Engineer: The target is a SnoaL-like protein from Micromonospora: MKSAEASVRESIERFLRGYARAVEAGDSGTIAASYAESYIEGDPSTSAVVTNDAEYRAALDARHTAMTEQFGLTGARVVVDDVLDLAPGHVLVHTRWTLDFAPSAGRAGSAQFAQTYVVRVGGDRPQILLYLSHEREDEALRKLGLVG

The starting nanobody is: DVQLVESGGGLVQAGGSLRLSCAASGFTFSSSYMYWGRQAPGKGREWVSGIIFSGDDTAYASSVKGRFTISRDNAKNTLYLQMNNLKPEDTALYYCAKFSSLAELIYGPRGRVYWGQGTQVTVSS

This is the structural model for those sequences.
Amino acid sequence: MKSAEASVRESIERFLRGYARAVEAGDSGTIAASYAESYIEGDPSTSAVVTNDAEYRAALDARHTAMTEQFGLTGARVVVDDVLDLAPGHVLVHTRWTLDFAPSAGRAGSAQFAQTYVVRVGGDRPQILLYLSHEREDEALRKLGLVG
Amino acid sequence: DVQLVESGGGLVQAGGSLRLSCAASGFTFSSSYMYWGRQAPGKGREWVSGIIFSGDDTAYASSVKGRFTISRDNAKNTLYLQMNNLKPEDTALYYCAKFSSLAELIYGPRGRVYWGQGTQVTVSS
């Protein structure tokens, strides 16, 4: 696959910076608006179709409260590693996320995760159609100190 | 199928106590982060208290700290909430809950929460 043009890469970086700020702030409206009405999520073991509805937004709110109140989340950052042409109007985006946490018993001060997106471009704003976690849920939870 | 069934709610006078239970099945309870939420009439759902898989790390909303205690029995697949010194503002439908995933929270909104039907707690003044 070819690297996307510089202007497309800049647009994707801008989009993901805004998305990361929304994740950090718990801005579920902006988070939800970053995804298509239905999208695919997956990891090495599973995939599923997700509907971007009111239940989805309520879950985002509950999750952010848990991350801040239980786990001490203080920061979320994303780095774009690659933006690749996939098909007309669509790019593949490889990223690394870093989550920062206030000190807590048994948990590291930060954790990092790789995430790959398929993003539709060329409309009035980018939209995520699919994301793939590079780690299984149990592996990611272990990194966070949530399971043994 | 994830199933969460709450019990132990009821009517209690202010200052009283109740112990809620949540029977869990359809997933590996002993490996899961669990939490209690509540929904008062005319309000949105509120996270109340959470507990990690081992029981060693617990957290509470500021409105219930010092009065509520979350615990779990992994051998019985059961989550508990001991509620002491209850106040009229604690009146709500209480439900136990599980996120479908925590790991994708930051880089992808696996936004599902599995919720029980809840158990009503009513605190009379």
């Amino acid at each position: 696959m070819k690297s996307a043009e510089a202007s497309v890469r800049e647009s994707i970086e801008r989009f993901l910076r805004g998305y990361a700020r929304a994740v950090e702030a718990g801005d579920s409206g902006t988070i939800a608006a970053s995804y298509a009405e239905s999208y695919i999520e997956g990891d090495p073991s599973t995939s599923a179709v997700v509907t971007n509805d009111a239940e989805y937004r309520a879950a985002l709110d509950a999750r952010h409260t848990a991350m801040t109140e239980q786990f001490g989340l203080t920061g979320a950052r994303v780095v774009v590693d690659d933006v690749l042409d996939l098909a007309p109007g669509h790019v593949l985006v490889h990223t690394r996320w870093t989550l920062d946490f206030a000190p807590s018993a048994g948990r590291a001060g930060s954790a990092q995760f790789a995430q790959t997106y398929v993003v539709r471009v060329g409309g009035d704003r980018p939209q995520i159609l699919l994301y793939l976690s590079h780690e299984r849920e149990d592996e990611a939870l272990r990194k966070l100190g949530l399971v043994g | 199928d994830v199933q969460l069934v709450e019990s132990g709610g009821g009517l209690v006078q202010a200052g009283g106590s109740l112990r809620l239970s949540c029977a869990a099945s359809g997933f590996t309870f002993s490996s899961s982060y669990m939490y209690w939420g509540r929904q008062a009439p005319g309000k949105g759902r509120e996270w109340v208290s959470g507990i990690i898989f081992s029981g060693d790390d617990t957290a509470y909303a500021s409105s219930v700290k010092g009065r509520f205690t979350i615990s779990r029995d992994n051998a019985k697949n059961t989550l508990y909430l001991q509620m002491n010194n209850l106040k009229p503002e604690d009146t709500a439908l209480y439900y136990c809950a599980k996120f479908s995933s925590l790991a994708e929270l930051i880089y992808g909104p696996r936004g599902r929460v599995y919720w029980g039907q809840g158990t009503q707690v009513t605190v009379s003044s």

Analyst: All structures and binding effects here are computed, and only experiments could confirm them.

Engineer: What do Phe53Trp in CDR2 and Arg110Gly in CDR3 do together?

Analyst: They are predicted to strengthen binding, so this mutant becomes the template, the design that further mutations build on and are compared with. Trp53 keeps target Leu146 and Val147, trades Gly148 for Leu141, and hydrogen-bonds to the Leu146 backbone. Gly110 gives up arginine's salt bridge to target Glu41 and hydrogen bond to Tyr131. Neither mutation can be credited separately.

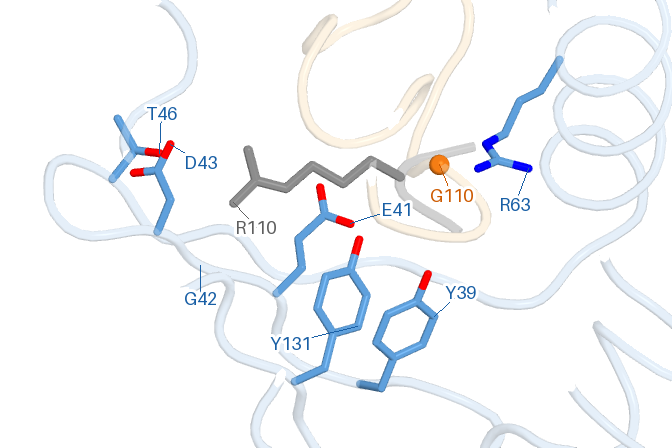
Arg110Gly near target Tyr39, Glu41 and Tyr131, with the old side chain gray, the new residue orange and the target blue. These views use one predicted model apiece and draw its polar contacts as dashes; the description keeps to bonds found in a majority of the models.

Engineer: What about Glu104Gln in CDR3?

Analyst: Predicted affinity is essentially unchanged, and the template keeps Glu104. Glutamine removes a like-charge pairing with target Glu41, but loses a backbone hydrogen bond to target Arg63 and only grazes Asp43 and Ser133. The relief and the losses may cancel.

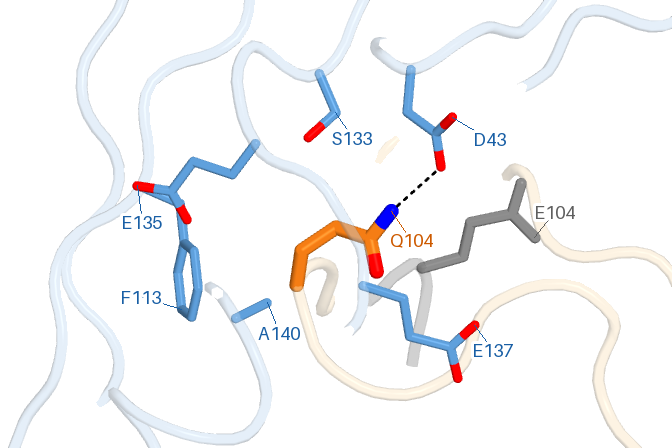
Glu104Gln near target Asp43 and Ser133, with the old binder overlaid on the new pose.

Engineer: And Gly50Leu in CDR2?

Analyst: That mutant is far less likely to bind, by the model. Gly50 just brushes target Gln70, and with leucine the binder cannot be placed reliably. There may be no room for a side chain here.

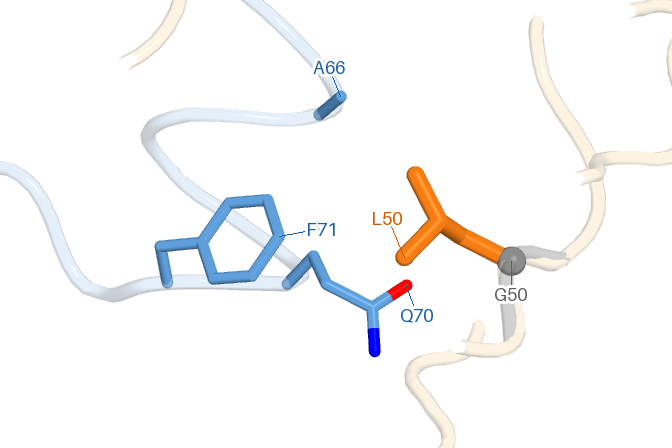
Gly50Leu overlaid on the template's pose, near target Ala66, Gln70 and Phe71.

Engineer: How does Ile52Leu in CDR2 fare?

Analyst: Predicted affinity rises, and Leu52 joins the template. Both isomers rest against target Phe71, so the contacts don't explain the gain. Leucine branches farther from the backbone, which might suit the ring better.

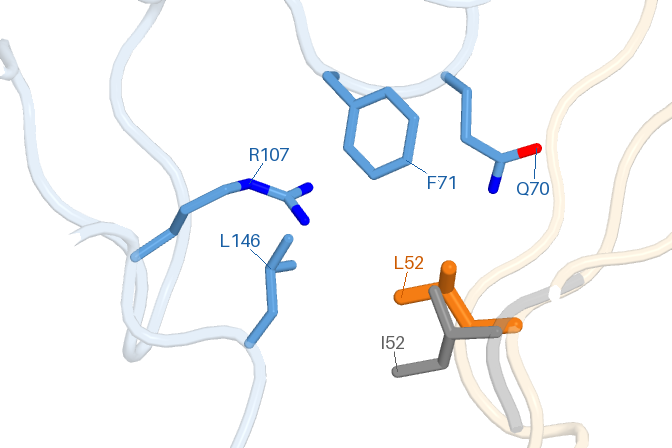
Ile52Leu beside target Gln70, Phe71 and Leu146.

Engineer: What happens with Leu102Lys in CDR3?

Analyst: It is expected to reduce affinity. Leu102 lies against target Phe71 and Leu141 and makes a backbone hydrogen bond to Glu137, whereas lysine merely skims Leu141. A charged side chain probably suits this hydrophobic patch poorly.

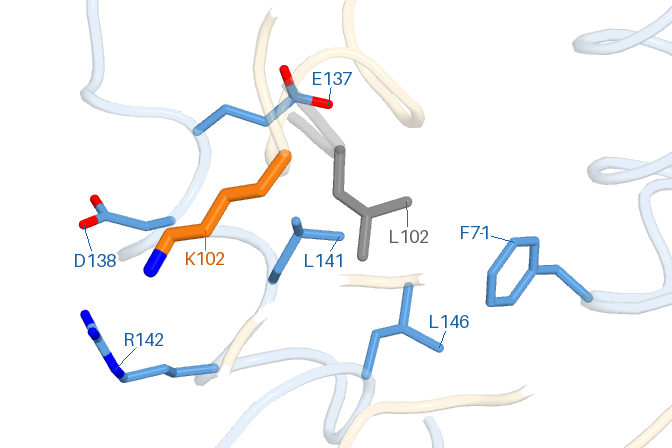
Leu102Lys among target Phe71, Glu137 and Leu141.

Engineer: And Tyr35Glu in CDR1 with Phe99Met in CDR3?

Analyst: The pair is far inferior by the score. Binder Tyr35 meets target Ala62, and Phe99 covers target Arg63 and Ala66. Glu35 hardly reaches Ala66, and Met99 finds no stable partner. Losing aromatic cover over this helix is a plausible cause, though the two effects can't be separated.

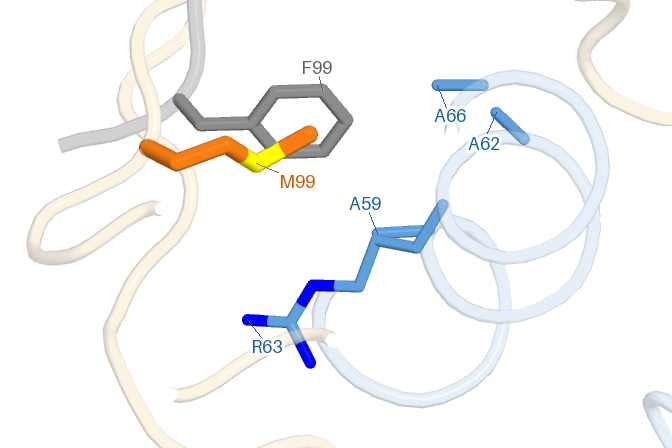
Phe99Met facing target Ala62, Arg63 and Ala66.

Engineer: What does Tyr33Asn in CDR1 do?

Analyst: Predicted affinity falls sharply. Tyr33 spans target Ala66, Gln70 and Phe71 and hydrogen-bonds to Gln70. Asparagine instead bonds to the backbone of target Leu146, and binder Leu102 loses Phe71. A small polar group apparently cannot replace the ring's broad contact.

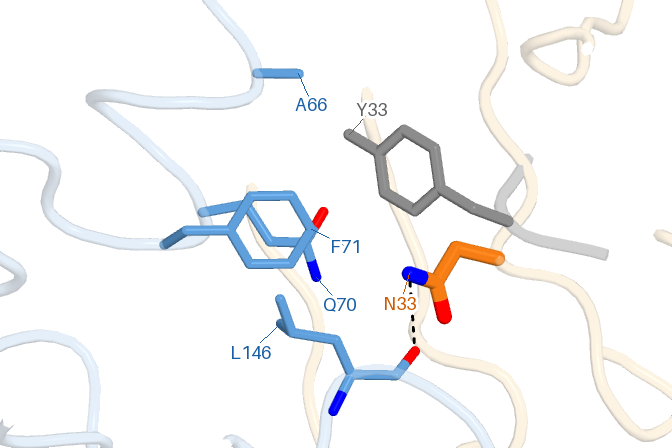
Tyr33Asn with target Ala66, Gln70, Phe71 and Leu146.

Engineer: How about Asp57Tyr in CDR2 plus Tyr107Asn in CDR3?

Analyst: Together they are predicted to weaken binding. Tyr57 still hydrogen-bonds to target Gln70 and reaches Phe71, Ala105 and Leu146, but aspartate's salt bridge to target Arg107 is gone. Binder Asn107 loses tyrosine's contacts with target Phe113 and Ala140 and its backbone hydrogen bond to Gln115. Either mutation could be responsible.

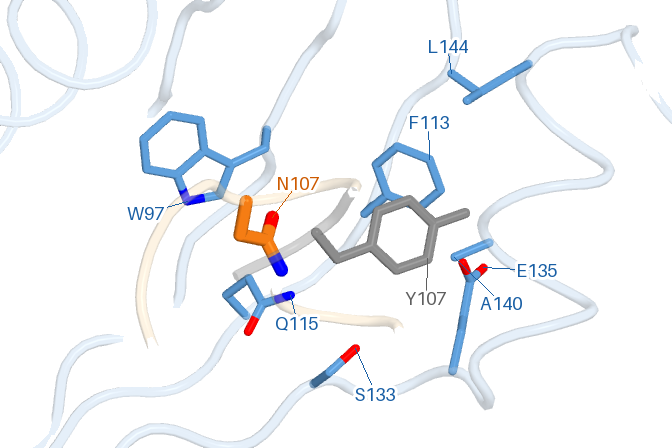
Tyr107Asn near target Phe113, Gln115, Ser133 and Ala140.

Engineer: And Ala59Ser in the binder's CDR2?

Analyst: This mutant is less likely to bind, by the model. Serine keeps alanine's contact with target Gln70 and adds a hydrogen bond to the Glu69 backbone, so the contacts don't account for the decline. Taking a hydroxyl out of water may cost more than that bond returns.

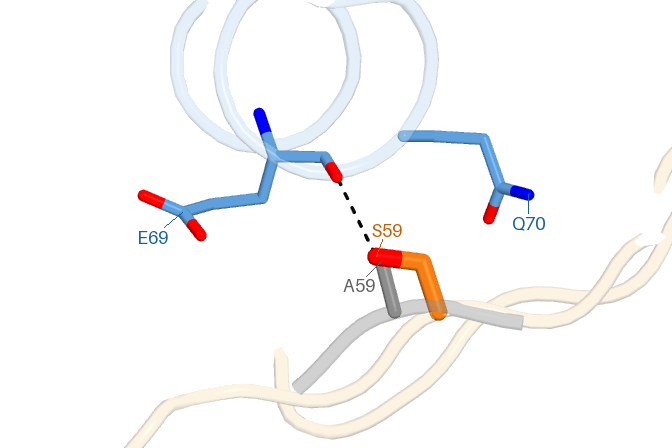
Ala59Ser beside target Glu69 and Gln70.

Engineer: What comes of Asp57Ser?

Analyst: Predicted affinity falls. Serine still hydrogen-bonds to target Gln70, but lacks the backbone bond to that residue and the salt bridge to target Arg107. As this mutation comes alone, it suggests that aspartate's charge matters.

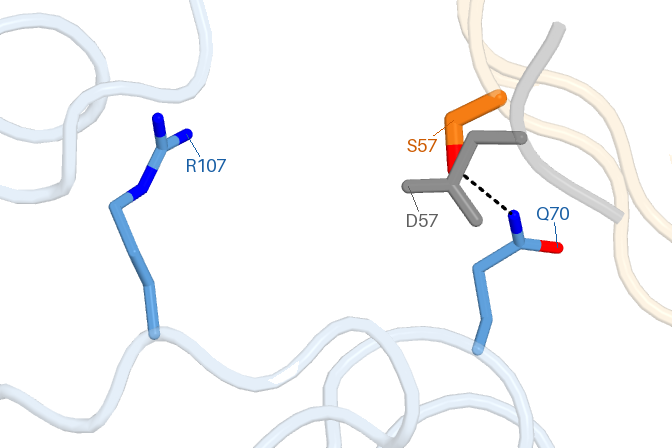
Asp57Ser with target Gln70 and Arg107.

Engineer: What about Phe99Trp in CDR3?

Analyst: It is expected to enhance affinity, and Trp99 enters the template. The larger ring keeps target Arg63 and Ala66 and extends to Ala62, while binder Arg112 gains a salt bridge to target Glu41. Alanines leave a helix face fairly flat, which may favor a broad aromatic partner.

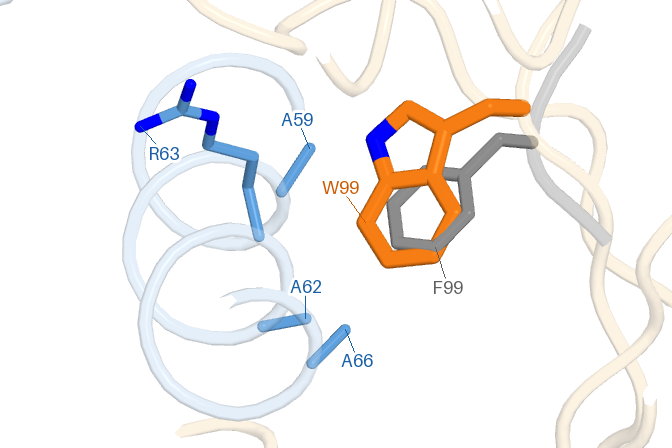
Phe99Trp facing target Ala62, Arg63 and Ala66.

Engineer: How do Tyr35Met and Gly50Thr fare together?

Analyst: They are predicted to weaken binding greatly. Met35 keeps tyrosine's contact with target Ala62, and Thr50 hydrogen-bonds to target Gln70, which glycine only brushes. However, binder Trp47 and Trp99 both lose target Ala66. Added bulk at position 50 may displace them, though methionine could also contribute.

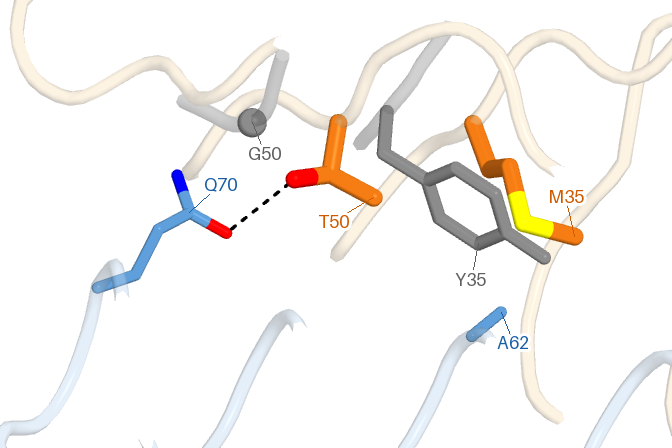
Tyr35Met and Gly50Thr with target Ala62 and Gln70.

Engineer: And Leu52Val?

Analyst: That mutant is far inferior by the score. Valine still touches target Phe71, but binder Leu102 loses both Phe71 and its backbone bond to target Glu137. Valine and isoleucine both branch next to the backbone and both trail leucine, so shape seems to matter beyond hydrophobicity.

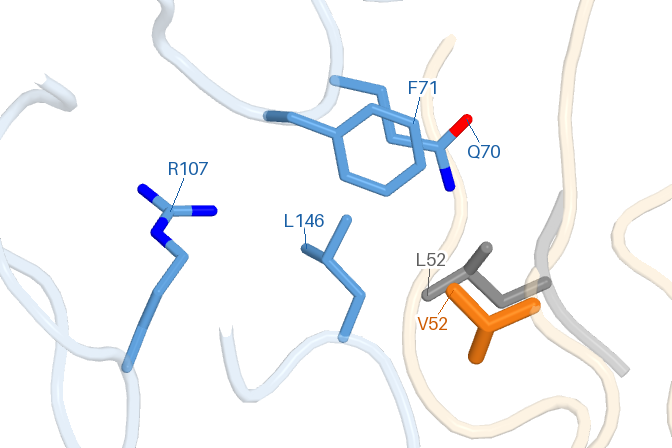
Leu52Val beside target Gln70, Phe71 and Leu146.

Engineer: What does Ile106Val in CDR3 do?

Analyst: Predicted affinity falls steeply. Ile106 nestles against target Met67 and Leu144, with a backbone hydrogen bond to Arg63. Valine sits against target Leu99 and Phe113 instead, and binder Leu105 also loses its backbone bond to Arg63. Removing just a methyl group appears to reseat the loop.

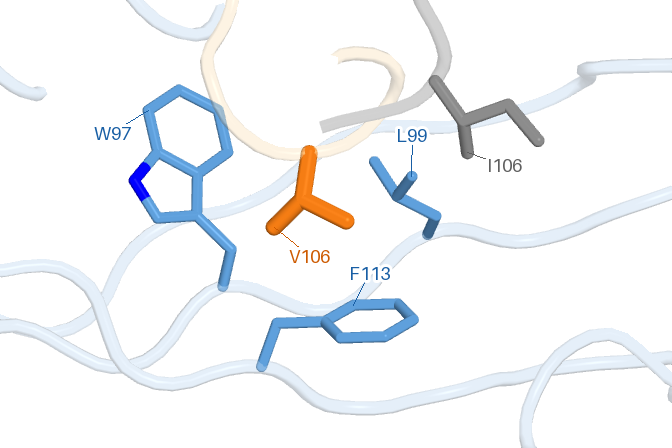
Ile106Val near target Trp97, Leu99 and Phe113, with the old binder overlaid on the new pose.

Engineer: How about Gly50Gln?

Analyst: By the model, it is much less likely to bind. Glycine's light touch on target Gln70 gives way to a complex too uncertain to interpret. Polar glutamine fares like nonpolar leucine, which points to size as the problem and fits the threonine mutant too.

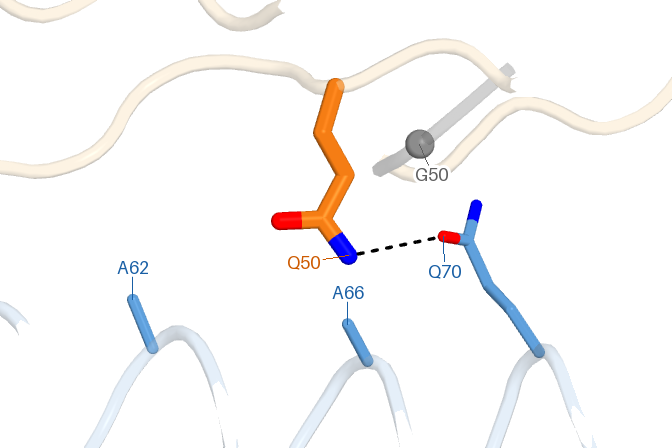
Gly50Gln near target Ala62, Ala66 and Gln70.

Engineer: What happens with Asp57Phe?

Analyst: It is expected to reduce affinity substantially. The ring contacts target Gln70, Phe71, Ala105 and Leu146, and the backbone bond to Gln70 survives. The side-chain hydrogen bond and the salt bridge go, and binder Leu102 loses Phe71. Tyrosine, serine and phenylalanine all forfeit target Arg107, and extra nonpolar contact apparently doesn't compensate.

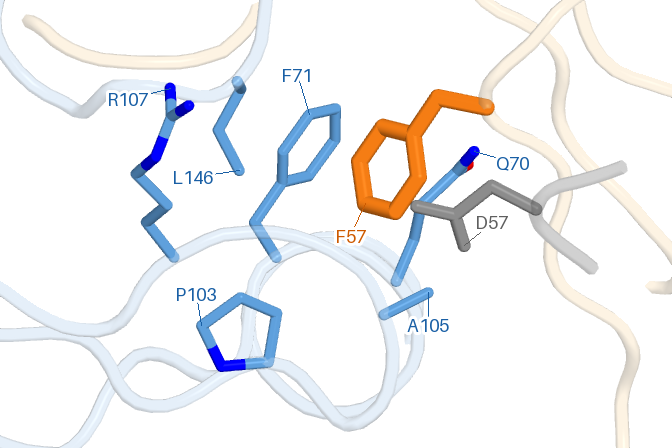
Asp57Phe among target Gln70, Phe71, Ala105, Arg107 and Leu146.

Engineer: And Trp53Ser with Gly110Leu?

Analyst: The pair is predicted to weaken binding markedly. Trp53 lies across target Leu146 and Val147, while serine scarcely reaches Val147. Leu110 makes fuller contact than glycine, meeting target Tyr56, Leu60 and Arg63 with a backbone bond to Tyr39, but binder Arg112 loses its bridge to target Glu41. The cost could come from the missing ring, the added bulk or both.

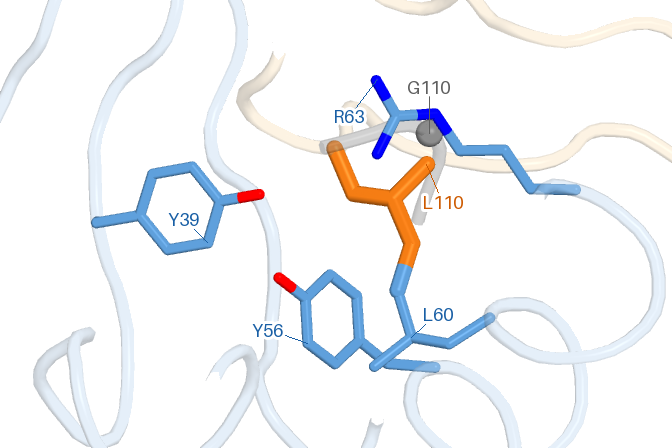
Gly110Leu among target Tyr39, Tyr56, Leu60 and Arg63.

Engineer: Which design ranks highest overall?

Analyst: The template carrying Ile52Leu, Phe53Trp, Phe99Trp and Arg110Gly. It is far superior to the start by the score, and its interface is predicted with confidence.

Its sequence is: DVQLVESGGGLVQAGGSLRLSCAASGFTFSSSYMYWGRQAPGKGREWVSGILWSGDDTAYASSVKGRFTISRDNAKNTLYLQMNNLKPEDTALYYCAKWSSLAELIYGPGGRVYWGQGTQVTVSS

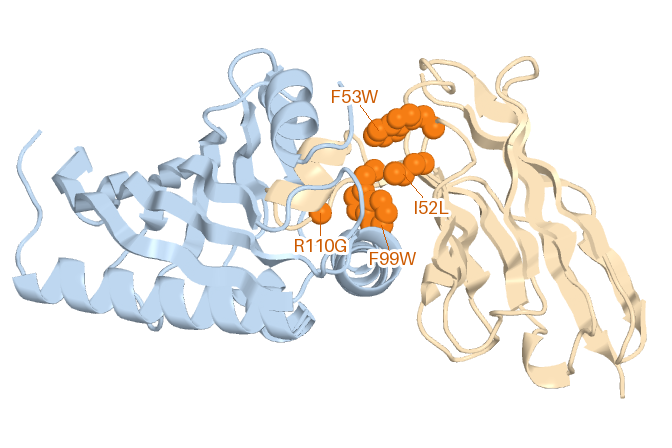
The whole final complex, with the target pale blue, the binder pale orange and side chains that differ from the start as orange spheres.

Engineer: So what does this target want from a binder?

Analyst: The predictions favor aromatic cover along the target helix from Ala62 to Phe71, supplied by binder Tyr33 and Trp99 alongside Tyr35 and Trp47. They favor leucines at binder positions 52 and 102 against target Phe71, and aspartate at 57 to engage target Gln70 and Arg107. Binder Ile106 suits target Met67 and Leu144. Binder Trp53, over target Leu146 and Val147, and Gly110 are supported only as a pair.

They also favor keeping glycine at binder position 50 and alanine at 59. The changes to avoid are a positive charge at 102, shortening 52 or 106 to valine, exchanging interface rings for smaller side chains, and giving up the charge at 57. An added hydrogen bond or a wider contact does not by itself raise predicted affinity, particularly when neighboring residues lose their own contacts.